# Editing a minibinder against a Morganellaceae colicin transporter

The target is a colicin transporter from the Morganellaceae, or possibly one domain of it. The binder is a 68-residue miniprotein.

Target sequence: MSTNGFTYNDIFDNSNVFFEKNGSSVMVLTSNAAIEVCQEATARNLWILGVDGGYWQNPGFKIDGNTSWSRKTKLFNENKLSENNQLAIENIVSDTADGYTAFLVTISD

Starting binder: ESETQQEIRALIQEQKKEFKDLLGPNEIFLLQLPDEKSGEQFVAQIRVEGDGLEIIITPLEEYIRMLQ

The site includes a target strand running through G60, F61, K62 and I63, the helical residues G65 and N66 just beyond it, and Y8 on another strand. The binder's first strand pairs with the G60–I63 stretch through backbone hydrogen bonds.

Nothing here is measured experimentally: structures and binding effects alike are computational predictions. All edits are in the binder, and each variant is compared with the parent sequence, the best design up to that point.

## 1. N26F, I28L and F29M

Problem: What happens when N26F, I28L and F29M change the first strand and the loop leading into it?

Solution: The calculation strongly disfavors the variant and finds no reliable bound arrangement. In the parent, N26 hydrogen-bonds to target G65 and N66, I28 pairs its backbone with target I63, and F29 rests against target G60–K62. Phenylalanine cannot supply asparagine's side-chain hydrogen bonds, and methionine lacks a flat ring, but the edits' effects cannot be separated.

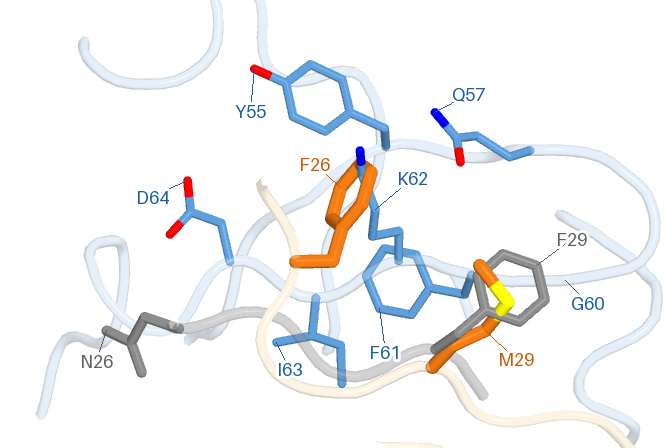
N26F and F29M laid onto the parent's pose near target G60–D64, with old side chains gray, new ones orange and target residues blue. Dashes in these pictures mark polar contacts in a single prediction; the text follows the consensus of the predictions, so the two can differ.

## 2. L30K

Problem: How does the first strand respond to L30K?

Solution: The edit is predicted to be severely damaging, leaving no dependable model of the complex. L30 sits against target Y8 and I63 while its backbone bonds to F61. Lysine probably fails because it brings a charge into this hydrophobic patch.

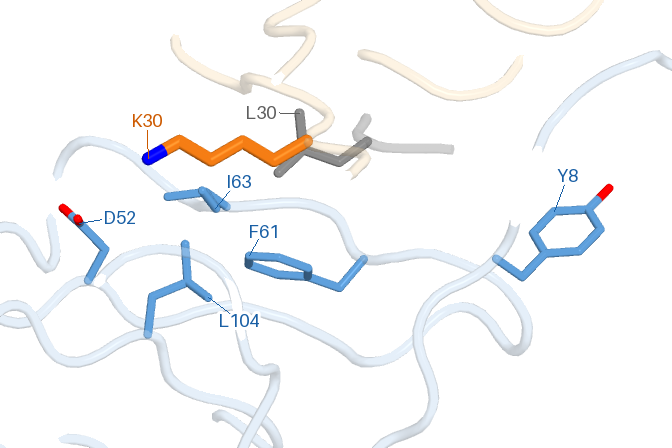
L30K with target Y8, F61, I63 and L104.

## 3. E27M, F29I and V43Y

Problem: What do E27M and F29I in the first strand do alongside V43Y in the second?

Solution: Together they are predicted to impair binding greatly, and the binder's placement becomes uncertain. The variant gives up E27's salt bridge to target K62 and the F29 ring, and puts a larger residue where V43 meets target Y8. Any of these could contribute.

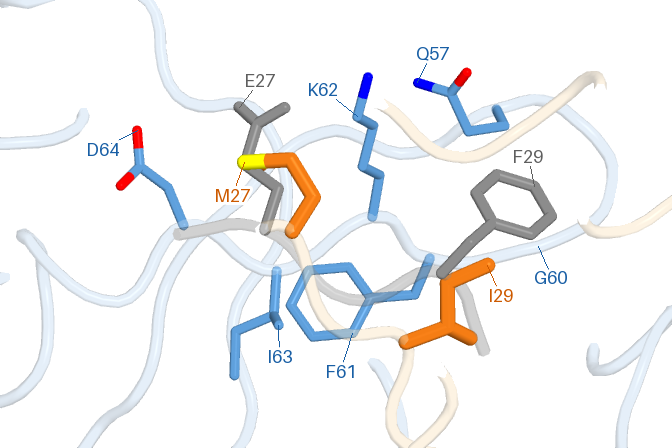
F29I and E27M with target Q57 and G60–D64.

## 4. L31F

Problem: What follows from L31F, an aromatic replacement in the first strand?

Solution: The modelled interaction gets weaker. Leucine fits against target P59, whereas phenylalanine only grazes Y8, N9, P59 and G60. The rigid ring seems to reach more neighbors without settling against any.

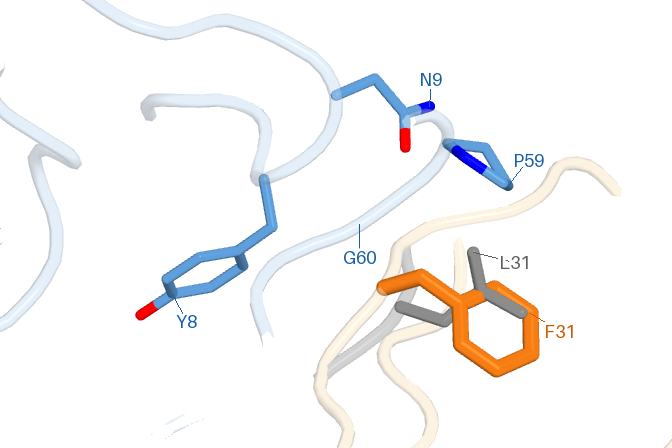
L31F with target Y8, N9, P59 and G60.

## 5. E27R

Problem: What is the effect of reversing a first-strand charge with E27R?

Solution: Predicted binding is sharply diminished, with no trustworthy docking. E27 lies between opposite target charges, forming a salt bridge with K62 while sitting close to D64. Arginine might suit D64, but repulsion from K62 plausibly outweighs that.

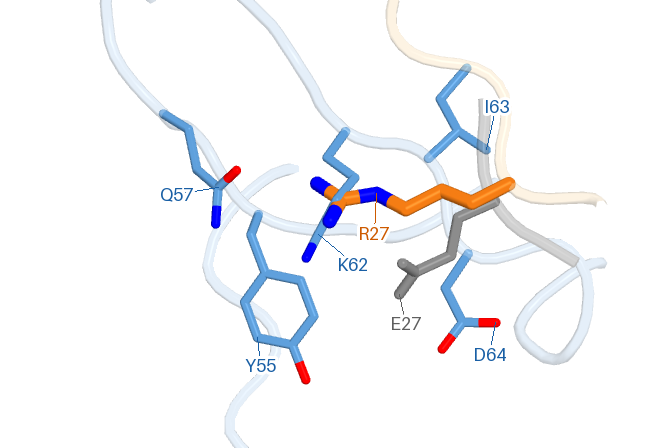
E27R laid onto the parent's pose beside target K62, I63 and D64.

## 6. F29Q

Problem: How does the polar substitution F29Q fare in the first strand?

Solution: It is heavily disfavored by the calculation, which cannot place the binder with confidence. F29 covers target G60, F61 and K62. Glycine leaves the backbone exposed, offering a surface that a flat ring probably covers better than a flexible amide can.

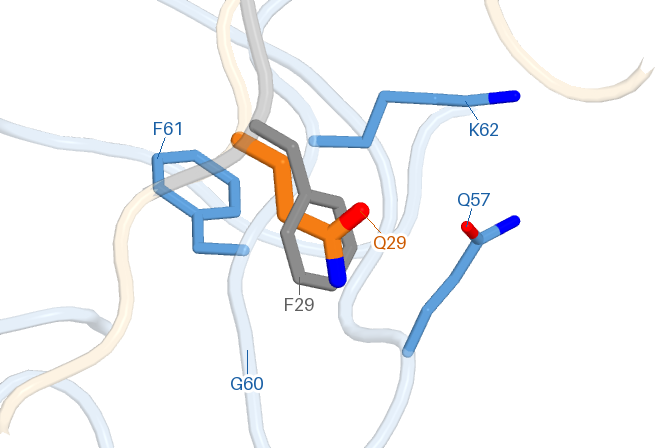
F29Q laid onto the parent's pose near target Q57 and G60–K62.

## 7. E27W

Problem: What does the large, uncharged replacement E27W do?

Solution: It is predicted to be highly damaging, and no convincing complex emerges. Tryptophan removes both the attraction to target K62 and the like-charge pairing with D64. Its bulky ring may fit poorly between these charged residues, though the uncertain structure leaves that open.

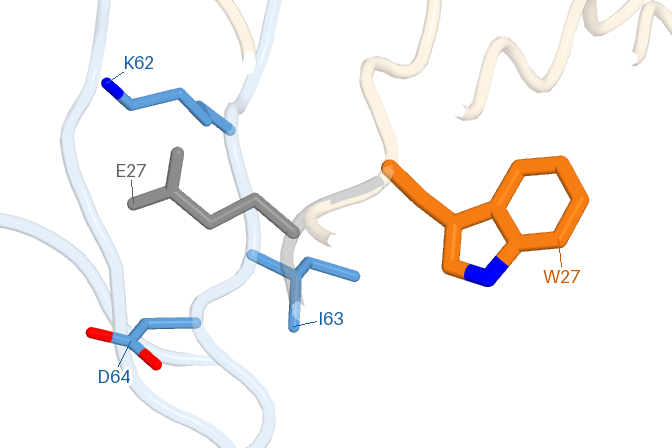
E27W laid onto the parent's pose beside target K62, I63 and D64.

## 8. Y63I

Problem: How does Y63I, in the binder's second helix, affect the design?

Solution: The edit is predicted to improve binding and enters the parent sequence. Tyrosine leans on target Y8, while isoleucine just brushes target V26, and the binder shifts position. That faint contact does not explain the gain; the smaller residue may let the binder seat differently.

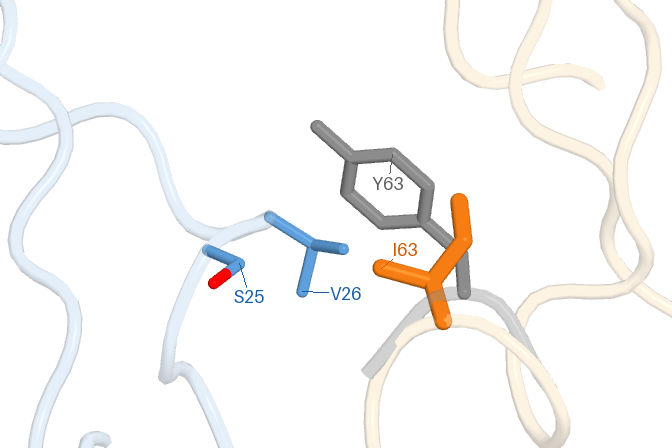
Y63I near target S25 and V26, with the old binder laid onto the new pose.

## 9. Q68E

Problem: Does Q68E, at the binder's C-terminus, make a difference?

Solution: The calculation disfavors it, so Q68 stays. Neither glutamine nor glutamate keeps a consistent contact with the target, and the contacts offer no explanation.

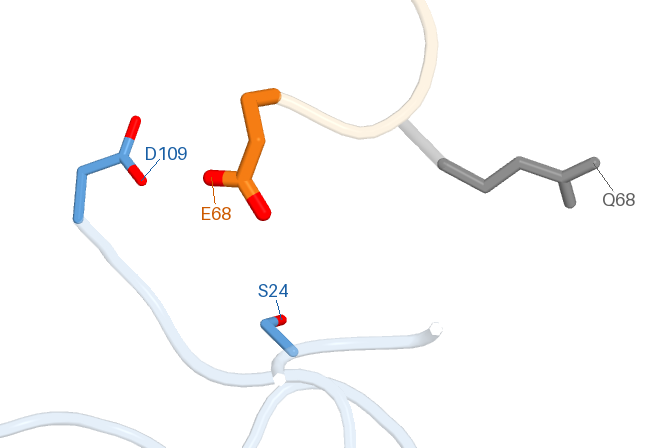
Q68E with target S24 and D109, with the old binder laid onto the new pose.

## 10. L22N

Problem: What comes of L22N in the first helix?

Solution: The edit is predicted to be tolerated, with essentially no change, and is not adopted. Asparagine keeps the backbone hydrogen bond to target K62 but trades leucine's packing on that lysine for hydrogen bonds to Q57 and K62. The two kinds of contact appear to be worth about the same.

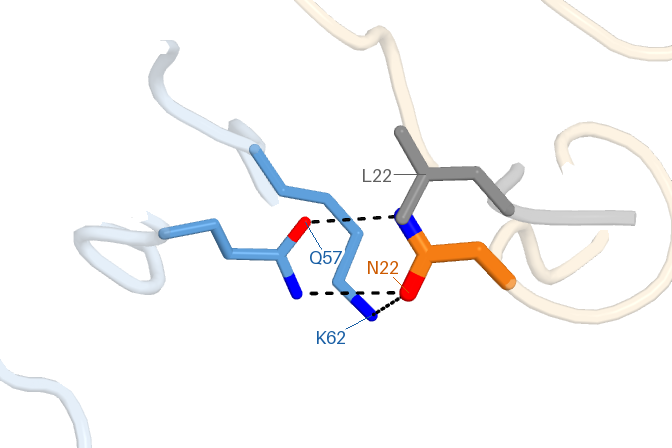
L22N with target Q57 and K62.

## 11. P34R

Problem: What happens with P34R, toward the end of the first strand?

Solution: The modelled interaction gets stronger, and R34 joins the parent sequence. Proline has no lasting target contact, whereas R34 forms a backbone hydrogen bond with target T7. The first helix also engages: T4 and I8 meet target F6, and L11 meets target N4. Proline lacks a backbone NH and restricts strand geometry, so removing it may matter more than adding a charge.

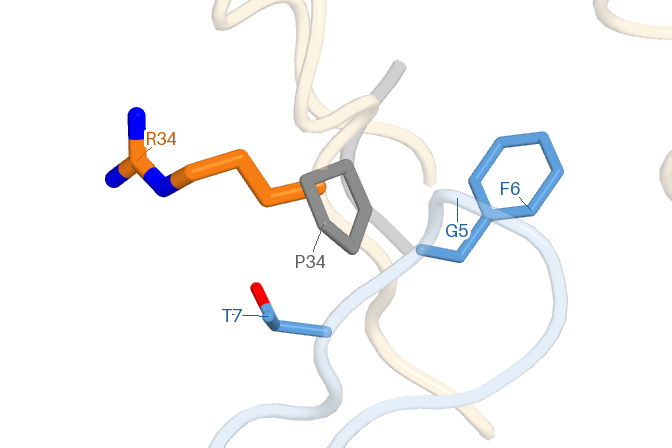
P34R with target G5, F6 and T7.

## 12. E36D

Problem: What does shortening a loop side chain with E36D do?

Solution: Predicted binding is about the same, and the parent keeps E36. Both residues hydrogen-bond to target S2, pair with the G5 backbone and rest on G5 and F6. Aspartate loses packing on T7 but adds hydrogen bonds to that residue and the F6 backbone, apparently an even exchange.

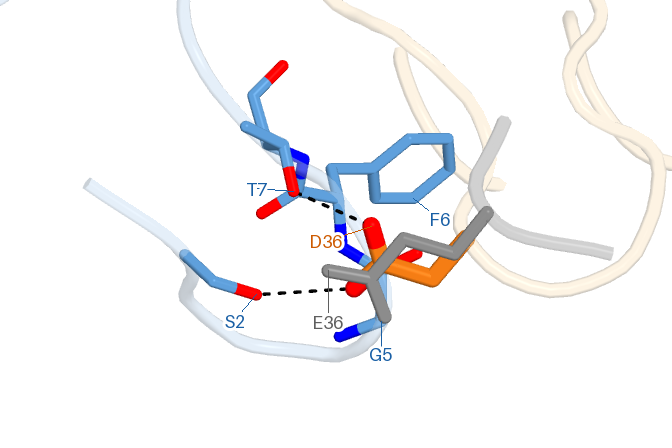
E36D with target S2, G5, F6 and T7.

## 13. E7R, E27Q and I28T

Problem: How does E7R in the first helix combine with E27Q and I28T in the first strand?

Solution: The combination is predicted to boost binding, and all three edits are carried forward. E7 hardly reaches target F6, but R7 lies against it and hydrogen-bonds to the target N4 backbone. Q27 still rests on target K62, shedding both the salt bridge and the like-charge pairing with D64. T28 preserves the backbone bond to target I63, while Q32 loses its own to target N9.

No single edit can take the credit, but the salt bridge is evidently dispensable in this setting. Unlike arginine or tryptophan, glutamine keeps glutamate's size and shape, which may be what position 27 needs.

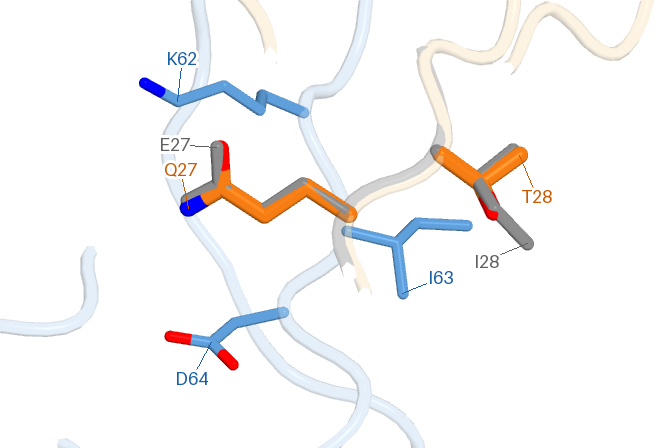
E27Q and I28T with target K62, I63 and D64.

## 14. I8F, F29Y and Q32Y

Problem: What results from I8F in the first helix with F29Y and Q32Y in the first strand?

Solution: The modelled interaction gets much weaker. Y29 adds hydrogen bonds to the target backbone at Q57 and G60. Y32 gains packing on target Y8 and V28 but loses glutamine's hydrogen bond to N9. The binder shifts, its I63 meets target V26, and positions 4, 7 and 8 all lose hold of target F6, with R7 also releasing N4. Losing this helix contact may outweigh the gains, though the responsible edit is unknown.

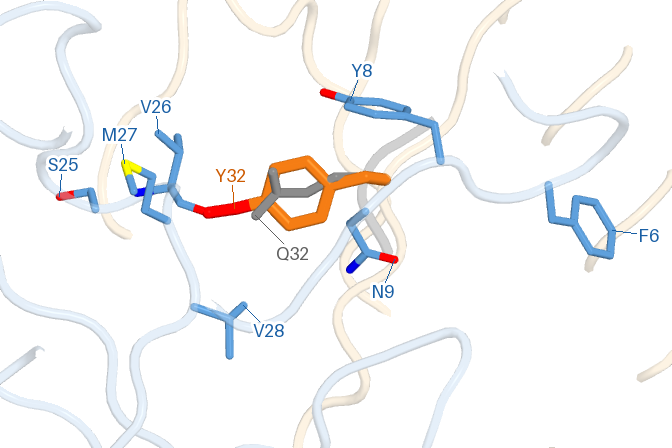
Q32Y with target Y8, N9, V26 and V28.

## 15. L11Y, L23F and L30V

Problem: What if L11Y, L23F and L30V replace leucines in the first helix, the following loop and the first strand?

Solution: The set is predicted to diminish binding substantially. Y11 hydrogen-bonds to target Y8 but leaves F6. The shorter V30 retains its backbone bond to target F61 and its packing on I63, but no longer packs against F61. F23 still touches target K62, yet nearby L22 loses its packing there and N26 lets go of target G65. The losses are too scattered to assign to one edit.

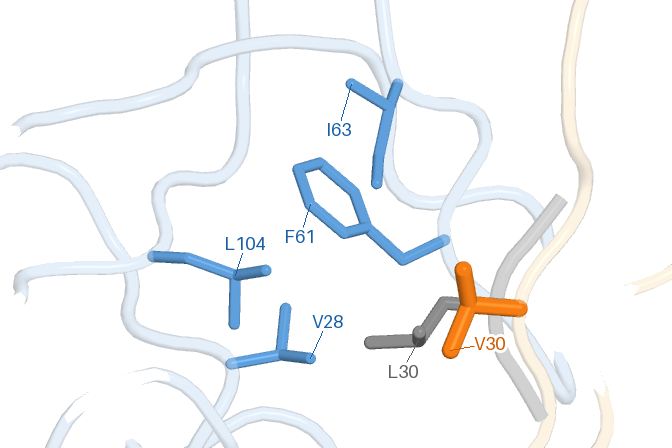
L30V with target V28, F61, I63 and L104.

## 16. L23F

Problem: What does the loop edit L23F do alone?

Solution: It is predicted to impair binding severely. L23 rests on target K62, while F23 makes no persistent target contact. L22 also loses its packing on K62, and N26 loses its packing on target G65 and hydrogen bond to N66. New bonds from Q32 and Q41 to target N9 do not compensate. The ring probably disturbs the loop, which could also account for much of the previous variant's loss.

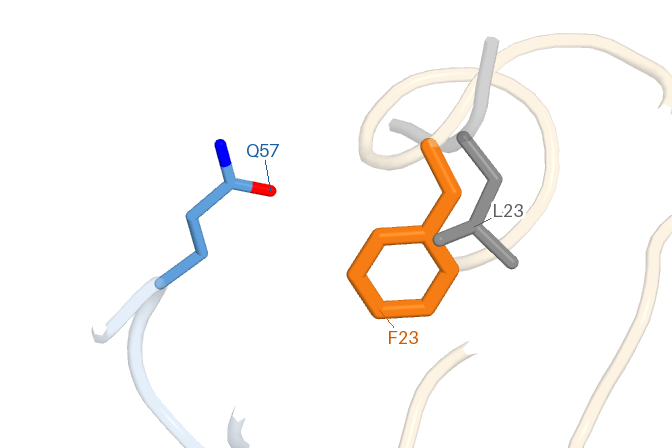
L23F near target Q57, with the old binder laid onto the new pose.

## What this target wants from a binder

The best design is variant 13, carrying E7R, E27Q, I28T, P34R and Y63I. The calculation favors it far above the start and models its interface with confidence.

Final binder: ESETQQRIRALIQEQKKEFKDLLGPNQTFLLQLRDEKSGEQFVAQIRVEGDGLEIIITPLEEIIRMLQ

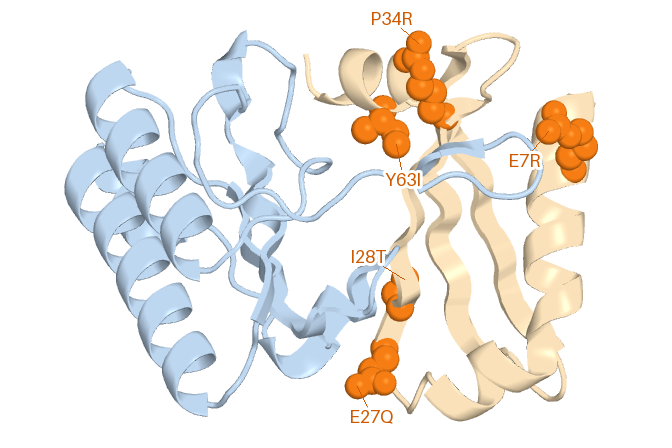
The whole final complex, with the target pale blue, the binder pale orange and side chains that differ from the start as orange spheres.

The predictions favor a binder strand with backbone bonds from positions 28, 30 and 34 to target I63, F61 and T7, and no proline at 34. Along it, they favor phenylalanine at 29 over target G60–K62, leucine at 30 against F61 and I63, and leucine at 31 against Y8 and P59.

Around target K62, they favor leucine at 23 and a moderately sized polar residue at 27, with N26 reaching G65 and N66. Target F6 is covered by the binder's T4, R7, I8, L11 and L33. Isoleucine is preferred to tyrosine at binder position 63, while 22 accepts leucine or asparagine and 36 either acid.

The predictions argue against lysine at 30, glutamine at 29, arginine or tryptophan at 27, phenylalanine at 23 or 31, and glutamate at 68. Extra hydrogen bonds alone bring no dependable predicted gain, particularly when existing packing is lost.